# Tuning a minibinder against a HIT domain-containing protein

The starting design was a helical minibinder of 71 residues that laid its third helix across its target, a HIT domain-containing protein.

Target sequence: MFYILFCYYIKMNTLPNPIEGSLIFENKYLYVCLANFPITKGHSVVVWKEDVTDIHLLKRIEYEHLMDVVDQARNAILSTLGVEKVYLIYMDEVKHVHWHLVPRYDEEGFNVLTHNPKPLLDVSLAKDIIKHWKYLS

Starting binder sequence: EPFDVEAALDNPKPENQDAAEAALEDLAEAGDDQAVAGHLSTVSYLFKNGELPGFDDSFAERLRAIYERAR

The two are predicted to dock like this:
């Protein structure tokens, strides 16, 4: 069975577990945490819990909920850090629905796609971000 | 033993909405912002989708008020 052997030799791409204390919040369907290797300070991820491989496979109501949370998270990050922009990045390399929220600082020559990520150092930002989280109708 | 908000939402009855509200008040008073935000987000999603039959229209507003007071 060639395909079975192929699957065993390919390491399945999975999202890393959140670092202790990095969780911003979690509901029944998703969680939001600081990235384990932030590109910039405050780089966060919104992760859909069910193992759905691509965003187009979500039901309409699930997609709308995911994007509502992405919007709320982005607004909370803007308010917490006072940055002018937070980039929304969807990259389908892991095959698990998630969004990157990457704060953009005023830095000459900044390119989010080539900027070197570093290990997460300050998990206390998670509590700061939740304090700025607005839950509006 | 803390009230299980998610279990109450899986079997929605009019009496569960009062208990869920009280549990969120308790979490807010304890300063557990993450738990309050998570439960409120789940409730809001279920309510928009009509998955909380028997819950009245003011329920979501009362929960939002709990969240806003806790901040």
């Amino acid at each position: 069975m060639f395909y079975i052997l192929f699957c065993y030799y390919i390491k399945m791409n999975t999202l890393p577990n959140p670092i202790e204390g990095s969780l911003i919040f979690e509901n029944k369907y998703l969680y939001v945490c600081l990235a384990n290797f932030p590109i910039t300070k405050g780089h966060s991820v919104v992760v859909w819990k069910e193992d759905v491989t691509d965003i187009h496979l979500l039901k309409r109501i699930e997609y709308e909920h995911l994007m509502d949370v992405v919007d709320q998270a982005r607004n909370a990050i803007l308010s917490t850090l006072g940055v002018e922009k937070v980039y929304l990045i969807y990259m389908d390399e892991v095959k698990h629905v998630h969004w990157h929220l990457v704060p953009r600082y005023d830095e000459e020559g900044f390119n989010v796609l080539t900027h070197n990520p570093k290990p997460l150092l300050d998990v206390s930002l998670a509590k700061d971000i939740i304090k700025h989280w607005k839950y509006l109708s | 033993e803390p009230f299980d908000v998610e279990a109450a939402l899986d079997n929605p009855k009019p009496e569960n909405q009062d208990a869920a509200e009280a549990a969120l008040e308790d979490l807010a008073e304890a300063g557990d912002d993450q738990a309050v935000a998570g439960h409120l987000s789940t409730v809001s999603y279920l309510f928009k989708n009509g998955e909380l039959p028997g819950f009245d229209d003011s329920f979501a507003e009362r929960l939002r008020a709990i969240y806003e007071r806790a901040r």

Every structure and binding effect described here was computed, and none was measured.

Along helix 3, the binder's Gln34 hydrogen-bonded to the backbone of target Leu23 and Ile24. Binder Ala37, Ser41 and Thr42 followed the target stretch from Phe25 to Lys28, while binder Tyr45, Lys48 and Asn49 met the target helix bearing Ile61, His65 and Asp68. On one flank, binder Asp10 formed a salt bridge with target Lys28. On the other, binder Leu40, Ser44, Arg64 and Tyr67 gathered around target Tyr135. Each trial mutated the working design, meaning the best binder up to that point.

## Trial 1: E6P

After E6P, the binder was predicted to bind more loosely. Glu6, in helix 1, had only grazed target Lys28, and the variant could not be placed reliably. Proline lacks a backbone amide hydrogen, so it may have disturbed the helix that presents Asp10.

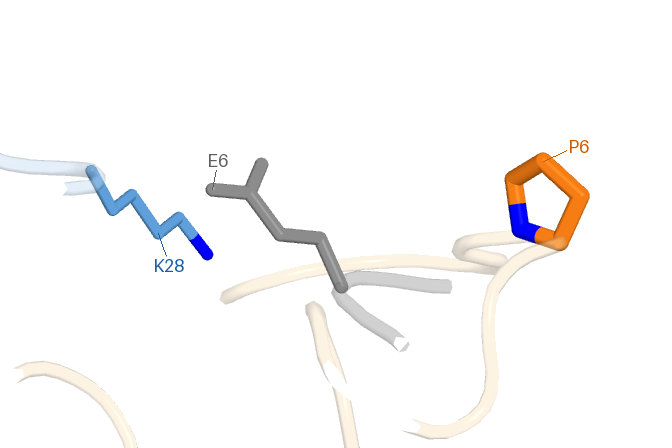
E6P laid onto the earlier design's pose, with the old side chain gray, the new one orange and target Lys28 blue. Dashes in these pictures mark polar contacts in a single prediction; only those that persist from model to model count as bonds in the text.

## Trial 2: G38Q and Y45W

Carrying G38Q and Y45W, the binder was severely impaired in predicted binding relative to the working design. In helix 3, Gly38 had skimmed target Phe25, Glu26 and Asn27, while Tyr45 had nestled against target Tyr29, Ile61 and His65. No dependable pose emerged. Both mutations added bulk at the interface, and either could have been responsible.

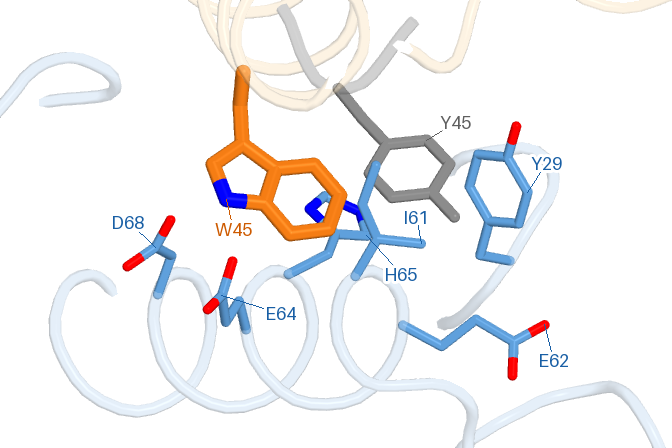
Y45W with target Tyr29, Ile61, His65 and their neighbours.

## Trial 3: A37K

With A37K, the binder formed a weaker modelled interaction than the working design did. Ala37, on helix 3, had rested its methyl group against target Phe25. The variant's placement was uncertain, but a long, charged lysine probably suited this close, nonpolar contact poorly.

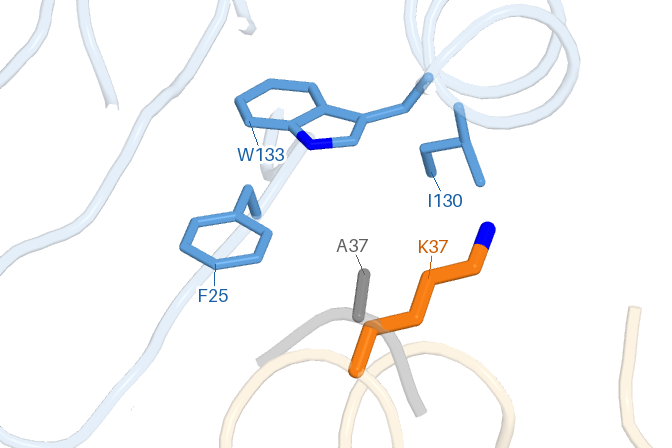
A37K with target Phe25, Ile130 and Trp133.

## Trial 4: A20I

The predicted effect of A20I was much stronger binding, and the variant became the working design. Neither alanine nor isoleucine at this helix 2 position kept any lasting contact with the target, so the contacts did not explain the gain. A larger hydrophobic side chain may have improved the binder's own packing.

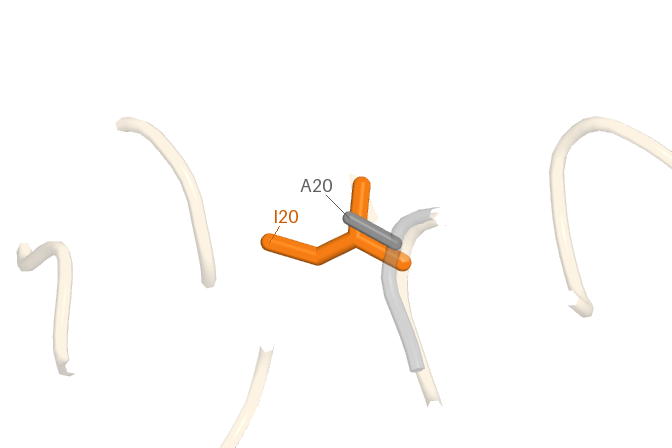
A20I, with no target residue near enough to draw.

## Trial 5: S41F

S41F was expected to lower affinity sharply. Ser41, midway along helix 3, had fitted against target Phe25, Asn27 and Tyr135 and hydrogen-bonded to Asn27. The variant found no convincing pose. Phenylalanine cannot make that side-chain bond, and its ring was probably hard to accommodate.

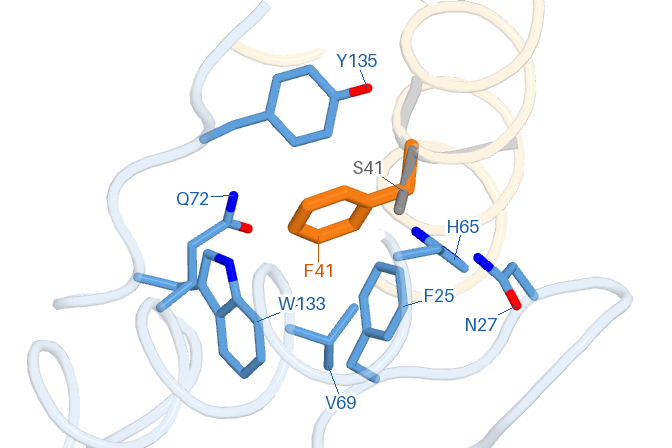
S41F among target residues including Phe25, Asn27 and Tyr135.

## Trial 6: R64A

After R64A, the binder was predicted to bind about as before, so the working design stayed as it was. Arg64, in helix 4, had leaned on target Tyr135, whereas alanine made no persistent contact. Hydrogen bonds from binder Gln34 and Arg71 to the backbone of target Leu23 and Lys131, respectively, also disappeared. The arginine at position 64 seemed dispensable.

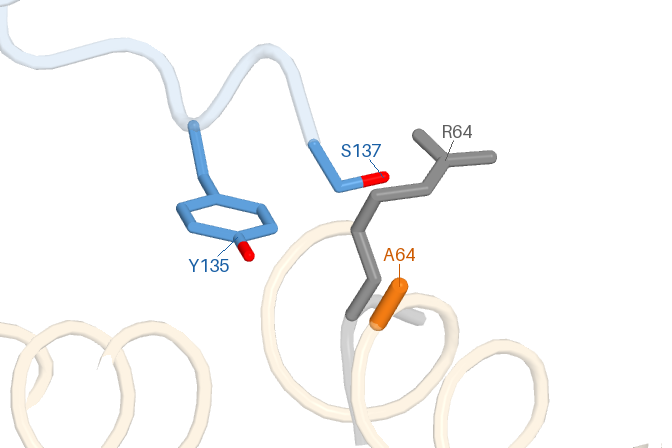
R64A with target Tyr135 and Ser137.

## Trial 7: A60V and R64A

Carrying A60V and R64A, the binder improved on the working design in computed binding, and both mutations were kept. In helix 4, Ala60 had made no regular target contact, but Val60 brushed target Tyr135, and Ala64 now lay against that residue as arginine had. Since R64A alone had been neutral, the valine probably supplied the gain, at least alongside Ala64, perhaps by extending the nonpolar surface around the tyrosine.

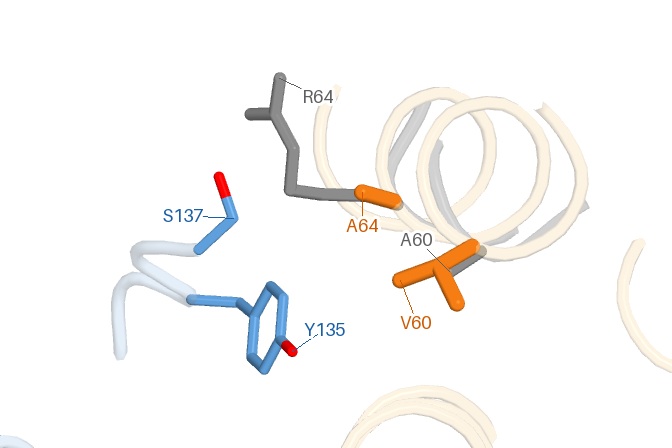
A60V and R64A with target Tyr135 and Ser137.

## Trial 8: A19E

With A19E, the modelled interaction roughly matched that of the working design, and the mutation was not kept. This helix 2 position did not engage the target consistently before or after, which may be why the added charge mattered little.

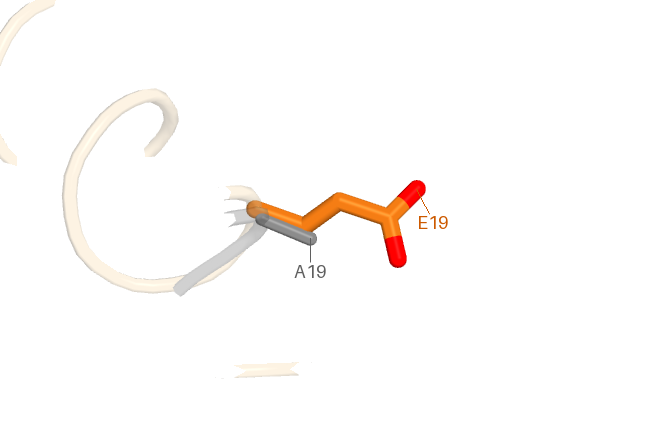
A19E, with no target residue within drawing distance.

## Trial 9: L9W and Y45S

The computed effect of L9W with Y45S was far weaker binding. Leu9, in helix 1, had made only glancing contact with target Lys28, and the variant gave no trustworthy pose. Serine removed the ring that had covered target Tyr29, Ile61 and His65, a plausible cost, but the bulky tryptophan could also have contributed.

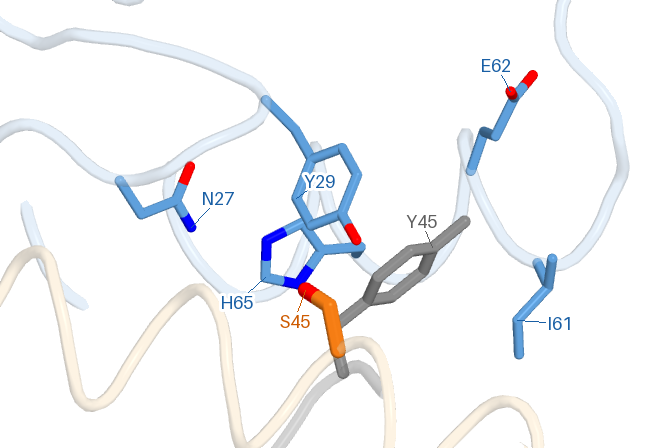
Y45S laid onto the earlier design's pose, with target residues including Tyr29, Ile61 and His65.

## Trial 10: D33V

D33V was expected to raise affinity, and it joined the working design. Asp33, early in helix 3, had had no stable partner on the target. Valine lightly touched target Ile130, although binder Gln34 lost its packing against target Leu23. Replacing a carboxylate with a nonpolar group probably suited this hydrophobic edge.

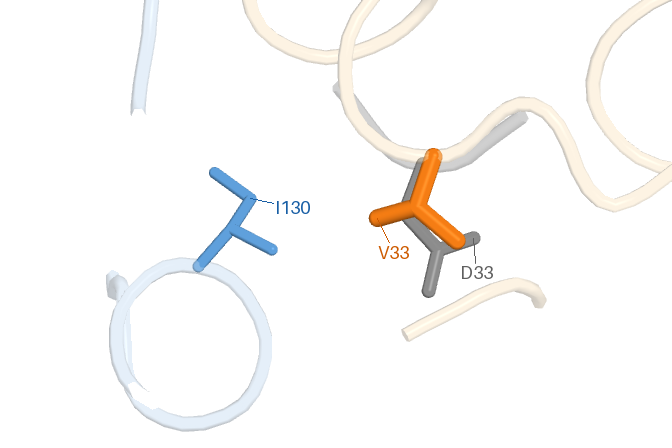
D33V with target Ile130.

## Trial 11: S41F

After S41F, now made in the updated working design, the binder was predicted to bind more loosely. This time it could be placed. Phenylalanine still met target Phe25 and Asn27 and also reached His65, Val69, Gln72, Trp133 and Tyr135. Binder Glu68 gained a hydrogen bond to the backbone of target Tyr135, and binder Arg71 settled against target Trp133. The hydrogen bond to Asn27 was gone, however, and the wider contact apparently failed to repay that loss or the crowding the ring may have caused.

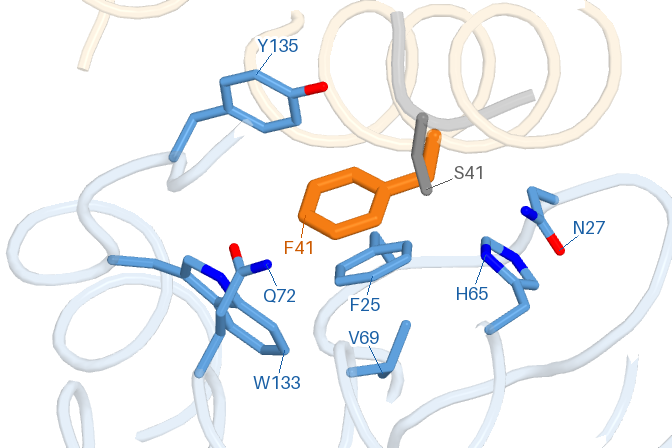
S41F with target Phe25, Asn27, His65, Val69, Gln72, Trp133 and Tyr135.

## Trial 12: G38Y and K48N

Carrying G38Y and K48N, the binder fell far below the working design in predicted binding. Tyr38 pressed against target Glu26, Asn27 and Lys28, while binder Gln34 and Ala37 lost their packing against target Ile24 and Phe25, as though the ring had propped helix 3 away. Asn48 also gave up the lysine's salt bridge to target Asp68. The two effects could not be separated.

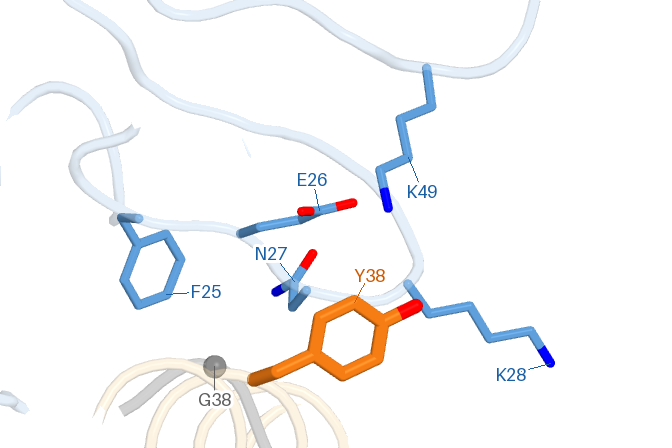
G38Y with target Phe25, Glu26, Asn27, Lys28 and Lys49.

## Trial 13: Y45R

With Y45R, the modelled interaction was far weaker than that of the working design, and no reliable arrangement emerged. Tyrosine had offered a broad ring to target Tyr29, Ile61 and His65. A flexible, charged arginine was presumably a poor match for that largely nonpolar patch.

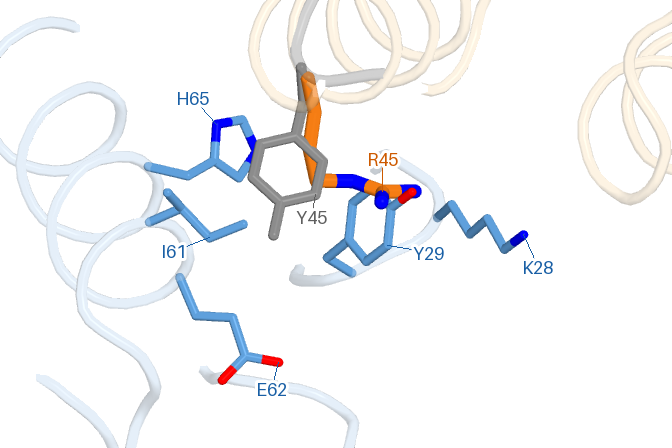
Y45R laid onto the earlier design's pose, with target residues including Tyr29, Ile61 and His65.

## Trial 14: G38D

The predicted effect of G38D was much weaker binding, with the binder's position left unresolved. Glycine, lacking a side chain, had let helix 3 pass close to target Phe25, Glu26 and Asn27. Aspartate probably crowded that strand, and repulsion from Glu26 may have added to the cost.

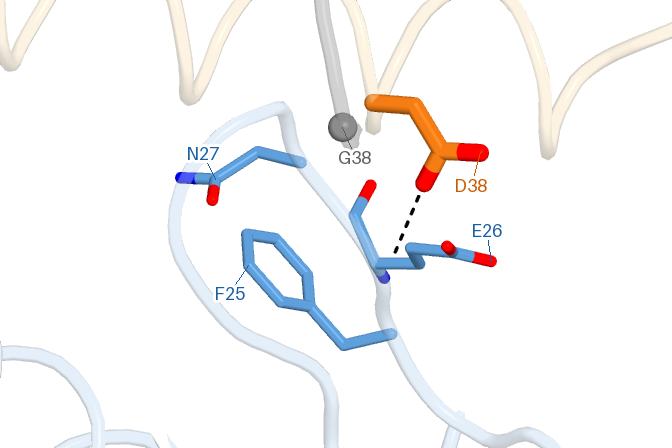
G38D with target Phe25, Glu26 and Asn27.

## Trial 15: Y45I

Y45I was expected to lower affinity. Isoleucine still contacted target Tyr29, Ile61 and His65, but binder Ser41 lost its packing against target Phe25 and Asn27. Binder Tyr67 gained a hydrogen bond to the backbone of target Tyr135, and binder Arg71 no longer sat near the like charge of target Lys134, yet these changes did not compensate. The shorter, branched side chain may have seated the helix less well.

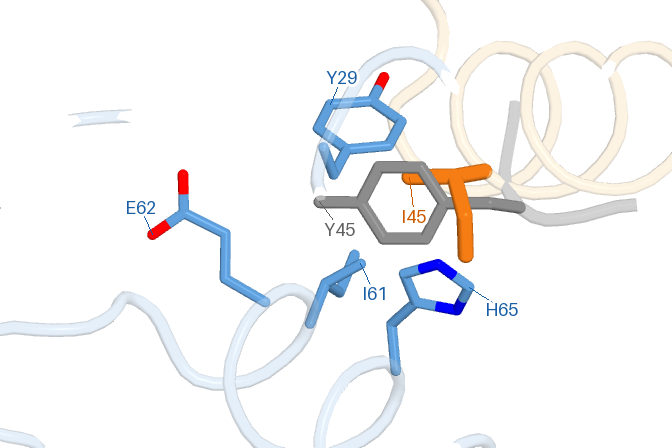
Y45I with target Tyr29, Ile61, Glu62 and His65.

## Trial 16: G38W

After G38W, the binder was predicted to bind far more loosely and could not be positioned with confidence. Glycine had only just met the target strand from Phe25 to Asn27. With both acidic aspartate and neutral tryptophan faring badly as single mutations, lack of room was the simplest inference, and it also fitted the paired trials containing glutamine and tyrosine here.

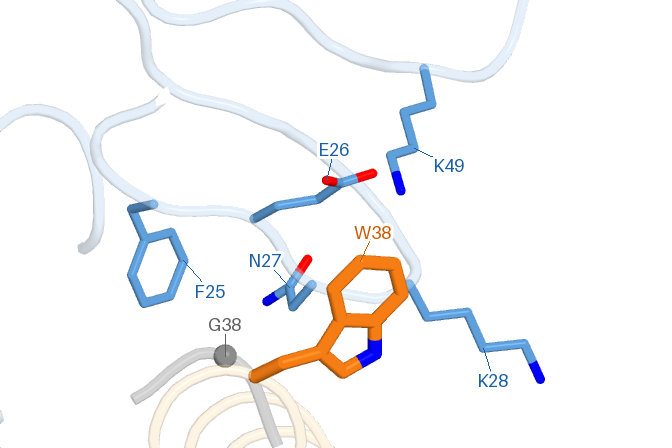
G38W with target Phe25, Glu26, Asn27, Lys28 and Lys49.

## Trial 17: Y45H

Carrying Y45H, the binder was impaired in computed binding relative to the working design. Histidine retained the contacts with target Tyr29, Ile61 and His65, and binder Arg71 again lost its unfavourable proximity to target Lys134, so the contacts alone did not explain the decline. The smaller, more polar ring may have covered the patch less effectively than tyrosine.

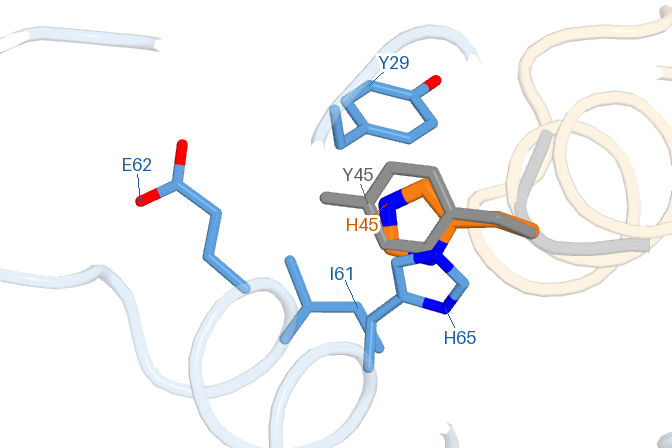
Y45H with target Tyr29, Ile61, Glu62 and His65.

## The final design

The best design carried A20I, D33V, A60V and R64A. It was predicted to bind far better than the start, with a confidently modelled interface.

Final binder sequence: EPFDVEAALDNPKPENQDAIEAALEDLAEAGDVQAVAGHLSTVSYLFKNGELPGFDDSFVERLAAIYERAR

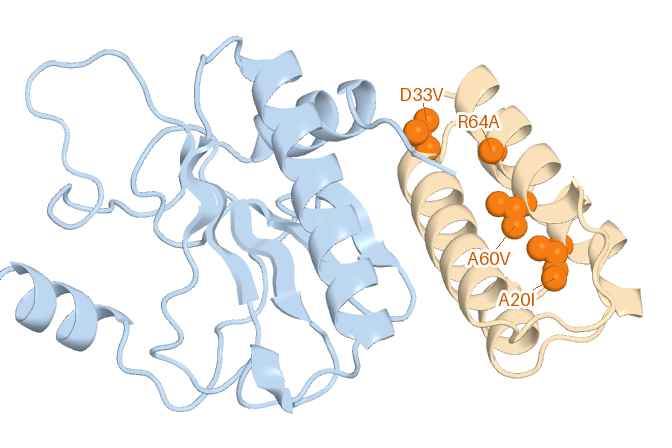
The whole final complex, with the target pale blue, the binder pale orange and the side chains from A20I, D33V, A60V and R64A as orange spheres.

## What this target wants from a binder

The predictions favoured a closely seated helix 3. That meant glycine at binder position 38 against the target strand, a small alanine at 37 against target Phe25, a compact hydrogen-bonding serine at 41 beside target Asn27, and tyrosine at 45 over target Tyr29, Ile61 and His65. Binder Gln34, Thr42, Tyr67 and Arg71 added hydrogen bonds to the target backbone, and Asp10 and Lys48 added salt bridges, though none of these was tested alone.

Around that centre, the predictions favoured nonpolar side chains on the binder: isoleucine at 20 away from the interface, valine at 33 near target Ile130, and valine at 60, alongside Ala64, near target Tyr135. They argued against proline at binder position 6, lysine at 37, added bulk at 38 or 41, and every replacement tried for Tyr45.